Interviewer: The target is a SpoIIAA-like protein from Maricaulis: MRHTIEFDHENKWVLTRFRGPLLIDEAVALLKTSVSFPEWSPAWDRIIDYSDGLLGDLDVEAVQRGKVALGEVLSAAYGGKPTLSAQVCADPIKLPLIKYWIGLGDGDYPAGLKLFDSIAEAQAWILASRAAR

The starting minibinder is: SIGLKELVKLIEDLLDKLKKQLKKIKSKEDKRKFIKRMIKIAKEIRKKVKKKGDKKLYKAIQFIIIFLLSAEENFDEKEFKKFIKSIKKYLKN

A model of the two together, with the target as the first chain:
């Protein structure tokens, strides 16, 4: 299995881990899966971990198209309701790709988007952000 | 025809120009305009690398183009320095 999706029903977040090539079409499919299961609601947040992702051959133009698709899926799922997206990536050479494809335009993300070095930091940030609402 | 050493130098010169000029540019707007010009140059280098068929250099120039696209939207000096360091290391094997 190239990637994994874990649903944490207690904390209401979806943890996605890439374990293979970092392909934009798969990122779109993973996002769709993350927001399509029966118990899902806009109260669920997302953690995406790229630590075991592999940089393969890049297709810059495909990434540009897929970035638009990511934004469309997210907008349809949340409908403007606040949501948190925690991205986990410490590798400087991967980071521009991830920043570019998760960037939904300046200031368009409904609640928060943040990058972390570890899953533990991402989890703590979501919990702290929820408490501060 | 252009050789691999000349292609590596074109990429290194691009990275050096990015490093030098982005330090000097203060305006957010002027940074975006400069980055747009650098994307065009990087895409021309990509065409030359594709003709030569070198997979490593093609991957490197694609990373640089993605970085520039990301920086056009939201430039971060700390991330820029880290990326430049990492891509130069990648090019040296």
């Amino acid at each position: 299995m190239r990637h994994t999706i874990e649903f944490d029903h207690e904390n209401k977040w979806v943890l996605t881990r890439f374990r293979g090539p970092l392909l934009i079409d798969e990122a779109v499919a993973l996002l769709k899966t993350s927001v399509s299961f029966p118990e899902w609601s806009p109260a669920w947040d997302r953690i995406i971990d790229y630590s075991d992702g592999l940089l393969g051959d890049l297709d810059v133009e495909a990434v540009q198209r897929g970035k638009v698709a990511l934004g469309e899926v997210l907008s349809a799922a949340y409908g403007g309701k606040p949501t948190l997206s925690a991205q986990v990536c410490a590798d400087p050479i991967k980071l521009p790709l991830i920043k570019y494809w998760i960037g939904l335009g300046d200031g368009d993300y409904p609640a928060g988007l943040k990058l972390f070095d570890s899953i533990a930091e991402a989890q703590a940030w979501i919990l702290a952000s929820r408490a501060a609402r | 025809s252009i050789g691999l050493k000349e292609l590596v130098k074109l990429i290194e010169d691009l990275l050096d120009k990015l490093k030098k000029q982005l330090k000097k540019i203060k305006s957010k707007e002027d940074k975006r305009k400069f980055i747009k010009r650098m994307i065009k140059i990087a895409k021309e280098i990509r065409k030359k690398v594709k003709k030569k068929g070198d997979k490593k250099l093609y991957k490197a120039i694609q990373f640089i183009i993605i970085f520039l696209l990301s920086a056009e939207e939201n430039f971060d000096e700390k991330e820029f320095k880290k990326f430049i360091k990492s891509i130069k290391k990648y090019l040296k094997n």

All structures and binding outcomes here come from computation rather than measurement.

What does the first trial, p.Arg46Asn/p.Phe67Trp, do to the binder?

Designer: Predicted binding is greatly reduced. In the starting design, Arg46 on helix 2 forms a salt bridge with target Glu61, and Phe67 on helix 3 rests against target Pro96. The swaps remove a charge and enlarge a ring, but the variant cannot be placed reliably, so its contacts are unknown.

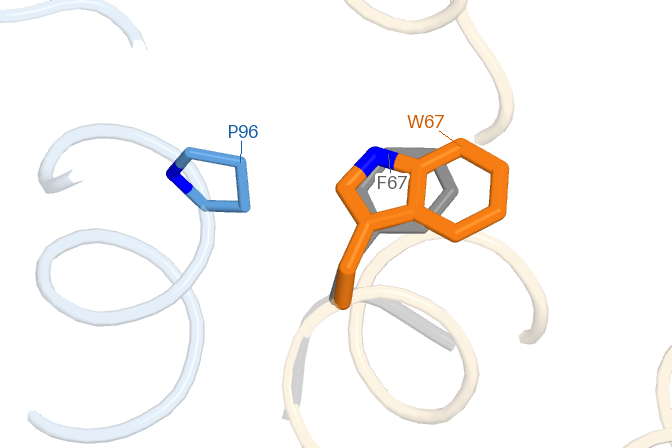
Binder swap p.Phe67Trp is shown near target Pro96, with the old side chain gray, the new one orange and the target residue blue. Throughout, dashed lines are the polar contacts of just the one model drawn; only those that persist from model to model count as bonds in the text.

Interviewer: What about p.Lys59Ile/p.Phe63His/p.Ser70Asp, all on helix 3?

Designer: That scores far below the start, with no dependable bound arrangement. Originally Lys59 hydrogen-bonds to the backbone of target Leu55, Ser70 meets target Tyr100, and Phe63 covers target Leu55, Leu58 and Ile93. Polar histidine may suit that greasy patch poorly.

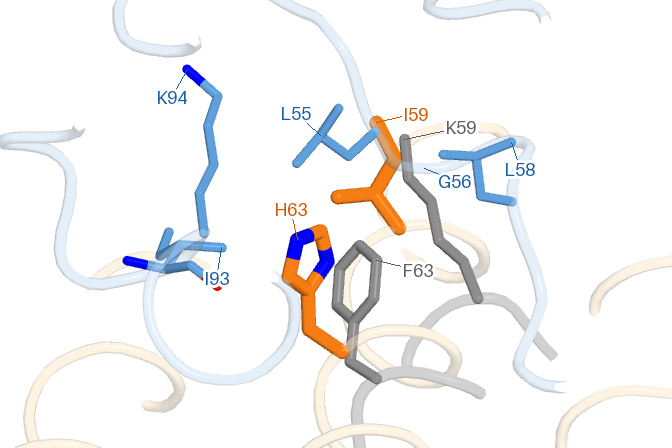
Swaps p.Phe63His and p.Lys59Ile appear with target Leu55, Gly56, Leu58, Ile93 and Lys94.

Interviewer: And p.Leu69His/p.Ser70Asp/p.Glu79Asp?

Designer: The modelled interaction gets much weaker, and its geometry is uncertain. At the start, Leu69 touches target Gln64 and Tyr100, while Glu79 on helix 4 pairs with target Lys99. A shorter acid might reach that lysine less easily, and Asp70 brings charge toward the target's aromatic ring.

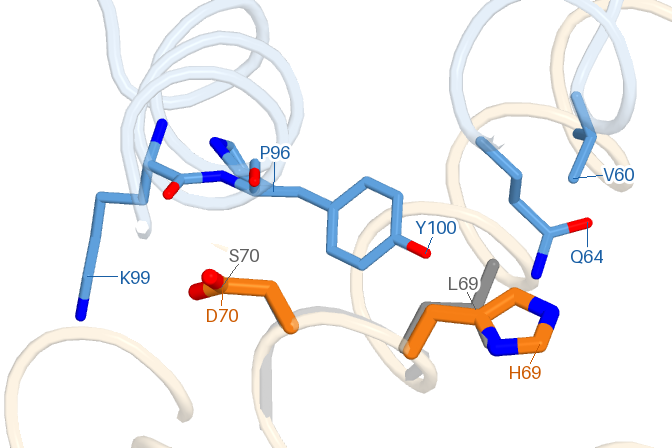
Swaps p.Leu69His and p.Ser70Asp are overlaid on the earlier pose, near target Val60, Gln64, Pro96, Lys99 and Tyr100.

Interviewer: How does p.Phe67Trp fare alone?

Designer: It scores far below the start, so this swap is damaging even with binder Arg46 intact. No trustworthy placement emerges, but I infer that tryptophan is too bulky for the space phenylalanine fills against target Pro96.

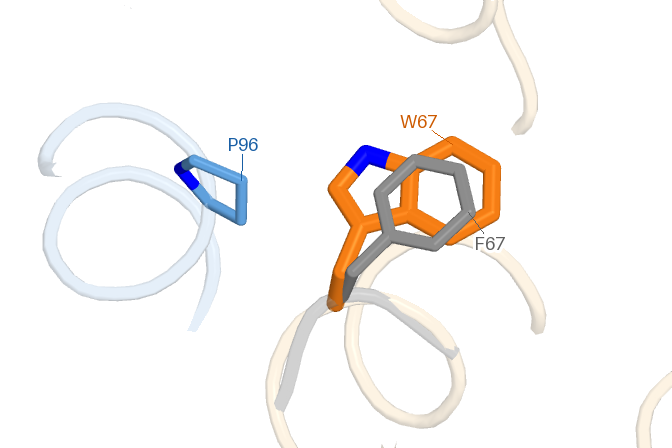
Swap p.Phe67Trp is overlaid on the earlier pose beside target Pro96.

Interviewer: What happens with p.Lys43Asp/p.Phe63His/p.Ser70Asp?

Designer: Predicted binding is sharply reduced, leaving the new contacts unresolved. Lys43 on helix 2 only grazes target Glu61, though an aspartate there could repel it. The other swaps again put histidine at a hydrophobic patch and an acid beside target Tyr100.

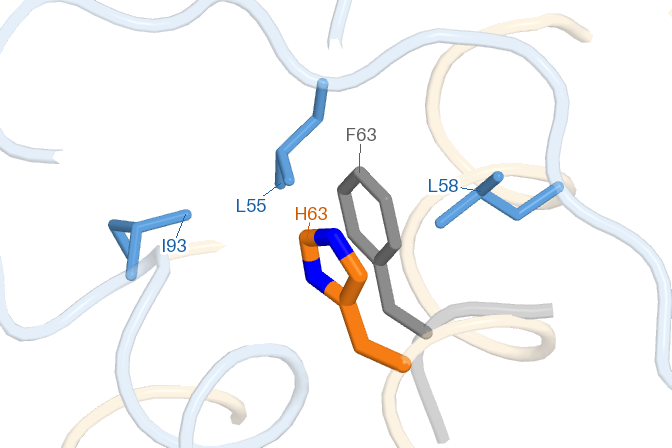
Swap p.Phe63His is drawn with target Leu55, Leu58 and Ile93.

Interviewer: And p.Leu69His/p.Glu73Met/p.Ser86Ala?

Designer: This scores above the start and becomes the current lead, carrying all three swaps forward. His69 keeps leucine's contact with target Tyr100 and trades target Gln64 for Val60. Met73 gives up glutamate's salt bridge to target Lys67 but lies across target Tyr100, Gly103 and Leu104, a surface suited to a flexible nonpolar chain. On helix 4, Ala86 nestles against target Pro92 and Ile93, where serine only brushed the proline.

Better hydrophobic packing may outweigh the polar losses, which include binder Arg46's salt bridge and binder Gln62's hydrogen bond to the target backbone. No single swap can take the credit.

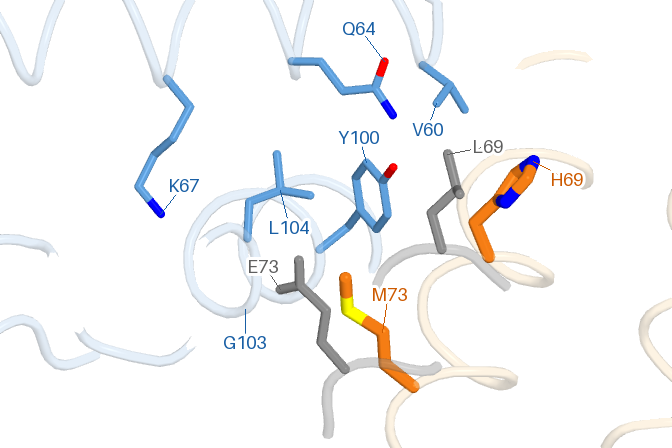
Swaps p.Glu73Met and p.Leu69His appear with target Val60, Gln64, Lys67, Tyr100, Gly103 and Leu104.

Interviewer: From that lead, what does p.Ala86Phe/p.Tyr90Pro do?

Designer: It makes the modelled interaction far weaker, with no clear docking position. Ala86 and Tyr90 both contact target Ile93 in the current lead. Phenylalanine may crowd alanine's small space, while proline removes an aromatic ring and could distort helix 4.

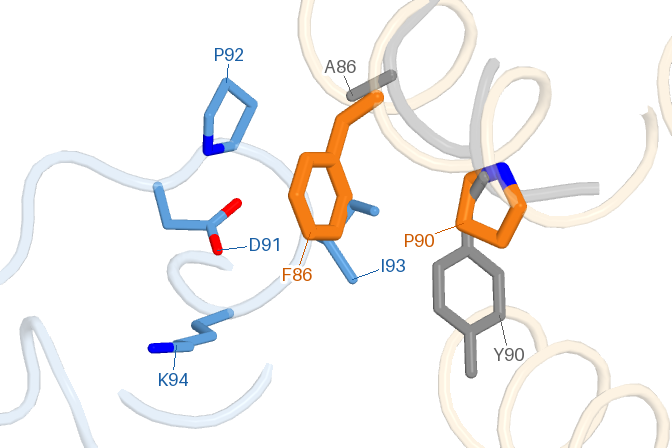
Swaps p.Ala86Phe and p.Tyr90Pro are overlaid on the earlier pose, near target Asp91, Pro92, Ile93 and Lys94.

Interviewer: How about p.Gln62His/p.Ile66Tyr/p.Met73Leu?

Designer: Predicted binding is essentially unchanged, so the current lead stays. Gln62 touches target Asp59, whereas His62 hydrogen-bonds to the backbone of target Leu55 and Leu58. Ile66 meets target Asp59 and Leu97; Tyr66 spreads further and bonds to the target backbone from Leu58 to Val60. Leu73 loses methionine's reach to target Leu104. The added hydrogen bonds bring no net gain, perhaps because they replace bonds to water.

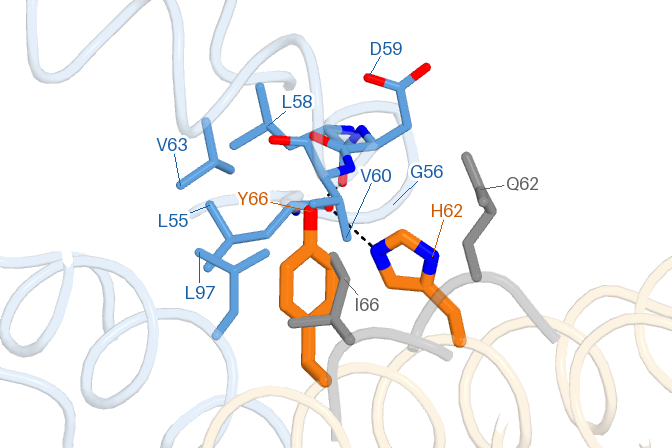
Swaps p.Ile66Tyr and p.Gln62His appear with target Leu55, Leu58, Asp59, Val60 and Leu97.

Interviewer: What comes of p.Phe63Tyr/p.Glu79Ala?

Designer: It scores below the current lead. Tyr63 retains phenylalanine's contacts and adds a hydrogen bond to the backbone of target Gly56. Ala79 loses the salt bridge to target Lys99, which pairs with binder Asp76 instead. That replacement may be inadequate, or burying the new hydroxyl may be costly.

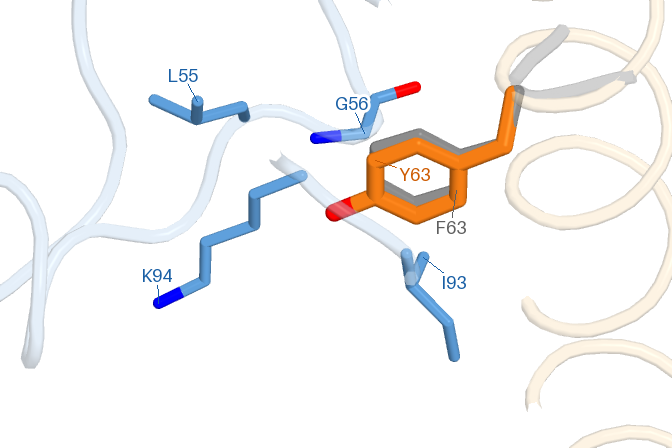
Swap p.Phe63Tyr is shown among target Leu55, Gly56, Ile93 and Lys94.

Interviewer: And p.Lys59Leu/p.Phe63Ile/p.His69Val?

Designer: Predicted binding is heavily reduced, and the variant's placement is unreliable. In the current lead, Lys59 touches target Gly56, Phe63 spans target Leu55, Gly56 and Ile93, and His69 meets target Val60 and Tyr100. Branched chains may be poor substitutes for those flat rings.

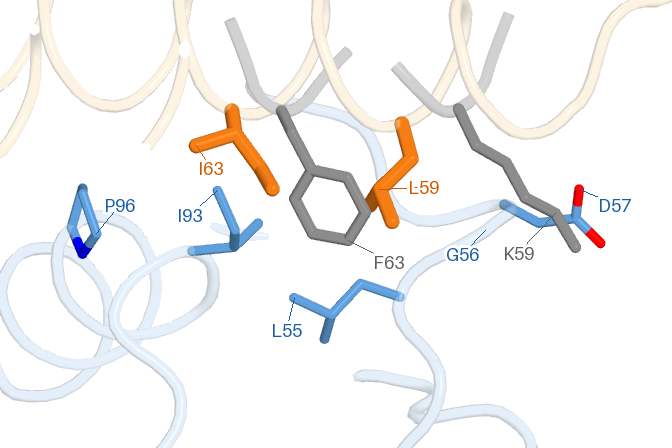
Swaps p.Phe63Ile and p.Lys59Leu appear with target Leu55, Gly56, Asp57, Ile93 and Pro96.

Interviewer: What does p.His69Ile do by itself?

Designer: The modelled interaction gets much weaker, with no settled binding geometry. Both histidine and the original leucine fit beside target Tyr100, so hydrophobicity alone is unlikely to be the problem. Isoleucine, like valine, branches close to the backbone, which may be awkward here.

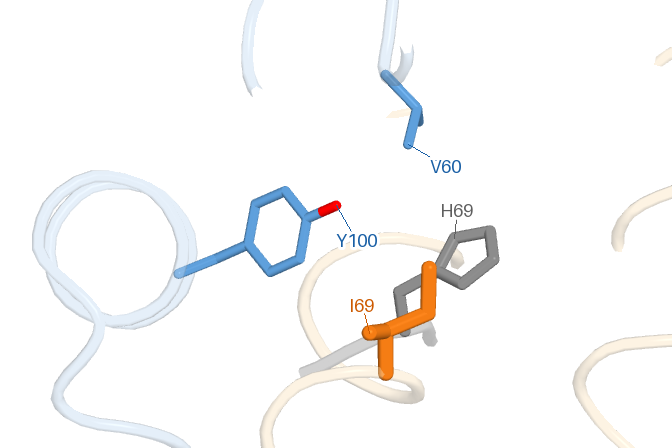
Swap p.His69Ile is drawn beside target Val60 and Tyr100.

Interviewer: Where does p.Phe63His/p.Ser70Gly/p.Lys82Ile land?

Designer: Far below the current lead, and its contacts cannot be read reliably. Beforehand, Ser70 sits against target Pro96 and Tyr100, and Lys82 skims target Pro92. Glycine could loosen helix 3. His63 again accompanies a large drop, though always alongside other swaps.

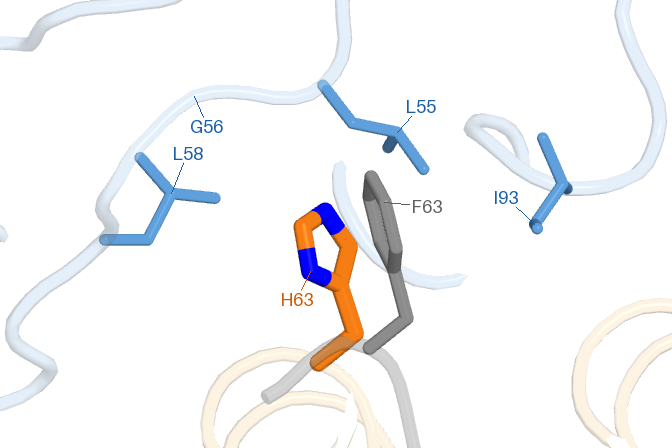
Swap p.Phe63His appears with target Leu55, Gly56, Leu58 and Ile93.

Interviewer: What about p.Ile65Phe on helix 3?

Designer: Predicted binding is greatly reduced. Ile65 makes only glancing contact with target Val60, yet phenylalanine leaves no convincing complex. A light contact apparently need not mean there is room for a large ring.

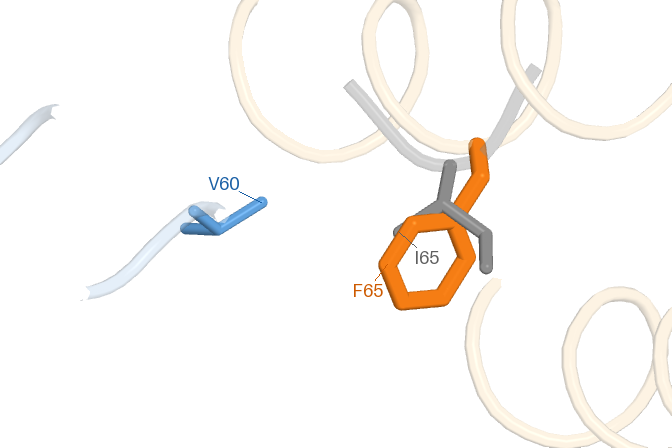
Swap p.Ile65Phe is shown next to target Val60.

Interviewer: And p.Gln62Asn?

Designer: Predicted binding is improved, and Asn62 joins the current lead. It touches target Asp59 just as glutamine does, with a side chain one carbon shorter. Elsewhere, binder Arg46 regains its salt bridge with target Glu61, and binder Ile66 picks up target Val60. The shorter amide may let its neighbours settle closer.

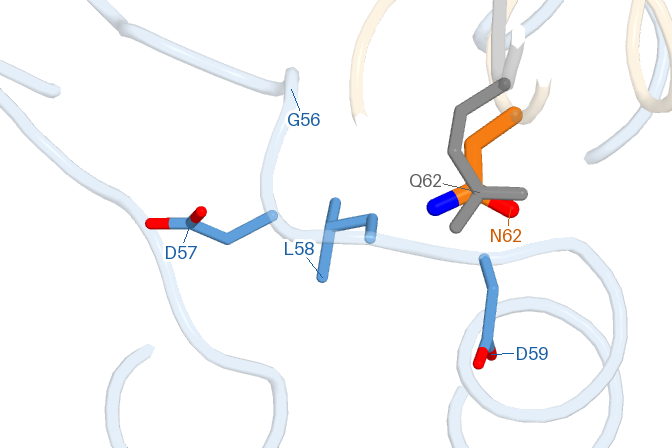
Swap p.Gln62Asn is drawn with target Gly56, Asp57, Leu58 and Asp59.

Interviewer: How does p.Phe63Val/p.Ile65Met/p.Tyr90Phe compare?

Designer: It scores far below the current lead. Packing fades to marginal contact at each site: Val63 with target Leu55 and Ile93, Met65 with target Val60, and Phe90 with target Ile93. Valine seems too small to span phenylalanine's patch, although this trial does not isolate it.

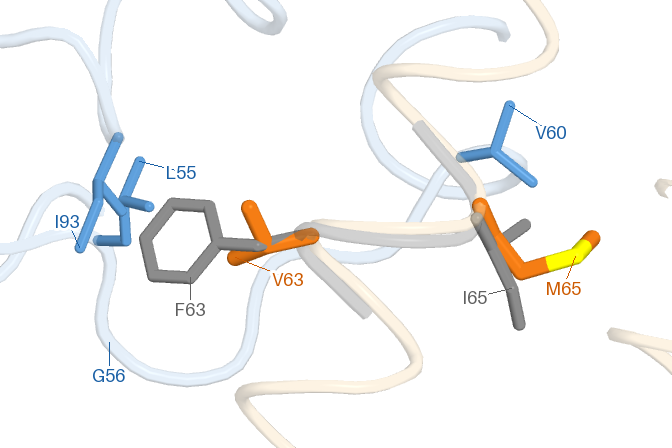
Swaps p.Phe63Val and p.Ile65Met appear with target Leu55, Gly56, Val60 and Ile93.

Interviewer: What is the effect of p.Ser70Asp alone?

Designer: The modelled interaction gets weaker. Asp70 keeps serine's contacts with target Pro96 and Tyr100 and adds a salt bridge to target Lys99. However, binder Arg46 loses target Glu61, and binder Met73 loses target Leu104. Accommodating the acid may shift the binder enough to outweigh the local gain.

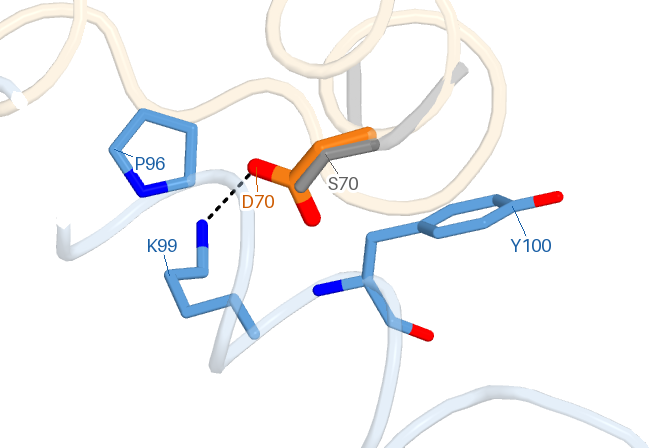
Swap p.Ser70Asp is shown among target Pro96, Lys99 and Tyr100.

Interviewer: And p.Ile87Phe on helix 4?

Designer: Predicted binding is reduced. Ile87 just reaches target Ile93, while phenylalanine finds no consistent target contact. Binder Phe83 and Tyr90 also lose that isoleucine, and binder Ile66 loses target Tyr100, suggesting that the ring disturbs the surrounding fit.

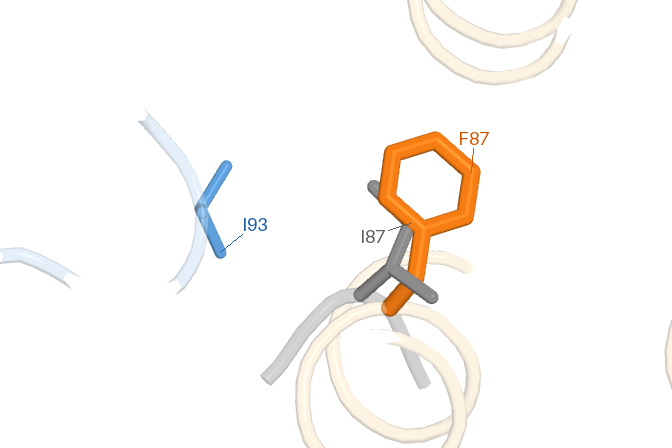
Swap p.Ile87Phe is drawn with target Ile93.

Interviewer: What happens with p.Phe83Trp/p.Ala86His?

Designer: The modelled interaction becomes far weaker. Phe83 contacts target Ile93 and Pro96, but tryptophan keeps only the proline. His86 retains alanine's partners, while binder Tyr90 loses target Ile93. Extra bulk may push helix 4 away from this target loop.

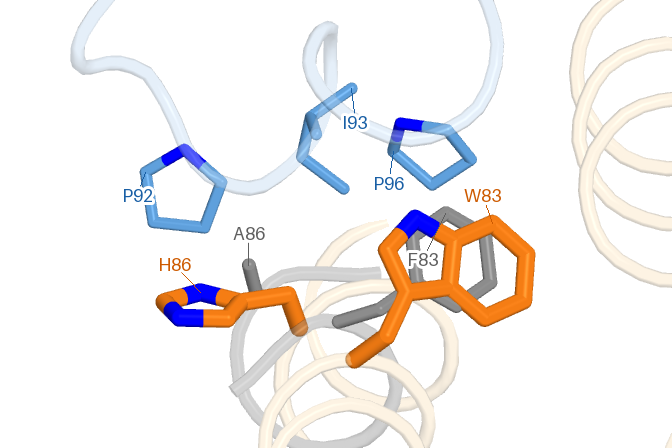
Swaps p.Phe83Trp and p.Ala86His appear with target Pro92, Ile93 and Pro96.

Interviewer: How about p.Ala42Gly/p.Tyr90Phe?

Designer: It scores above the current lead, and both swaps are kept. Position 42 on helix 2 has no lasting target contact before or after. Phe90 rests on target Ile93 as tyrosine does, so the hydroxyl seems dispensable. Elsewhere, binder Tyr58 gains a hydrogen bond to target Asp59, and binder Asn62 bonds to the backbone of target Gly56 and meets target Leu58. The swapped residues' own contacts do not explain the improvement, and neither swap is isolated.

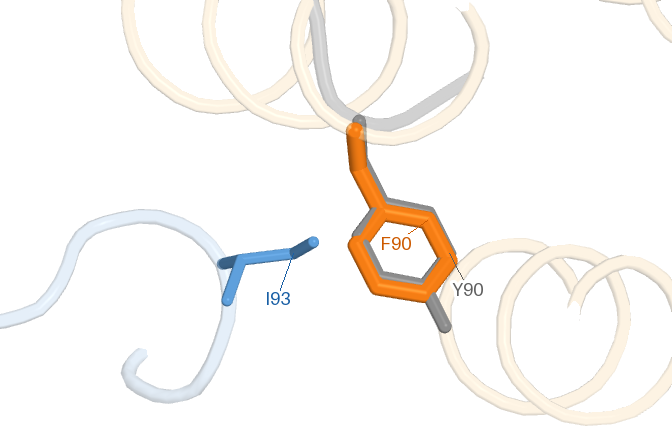
Swap p.Tyr90Phe is shown beside target Ile93.

Interviewer: Which design comes out best overall?

Designer: The one carrying p.Ala42Gly/p.Gln62Asn/p.Leu69His/p.Glu73Met/p.Ser86Ala/p.Tyr90Phe. It scores far above the start and has a confidently predicted interface.

Its sequence is: SIGLKELVKLIEDLLDKLKKQLKKIKSKEDKRKFIKRMIKIGKEIRKKVKKKGDKKLYKAINFIIIFLHSAEMNFDEKEFKKFIKAIKKFLKN

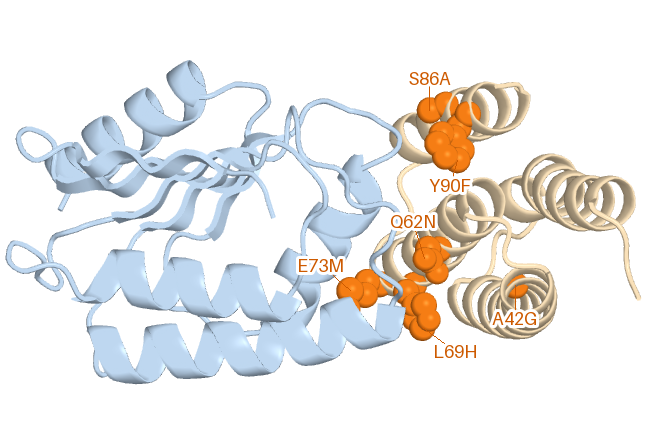
The whole final complex shows the target in pale blue and the binder in pale orange, with side chains that differ from the start as orange spheres.

Interviewer: What does this target want from a binder?

Designer: The predictions favor a closely fitted, largely hydrophobic face on binder helices 3 and 4. On helix 3, that means Phe63 against target Leu55 and Ile93, Phe67 against target Pro96, and aliphatic Ile65 and Ile66 at target Val60. Around target Tyr100, they favor the binder's small, neutral Ser70, with flat His69 and flexible Met73. On helix 4, binder Phe83, Ile87, Phe90 and small Ala86 gather around target Ile93.

Polar partners complete the face: binder Arg46 and Glu79 complement target Glu61 and Lys99, while binder Tyr58 and the short amide of Asn62 hydrogen-bond to the target loop from Gly56 to Asp59.

The predictions argue against larger rings at binder positions 65, 67 and 87, isoleucine at 69 and aspartate at 70. Replacing Phe63, shortening Glu79, enlarging 83 or 86, and putting proline at 90 also look unfavorable, though that evidence comes only from combined swaps. Overall, they favor side chains sized to preserve their neighbours' contacts over an extra bond gained at the expense of fit.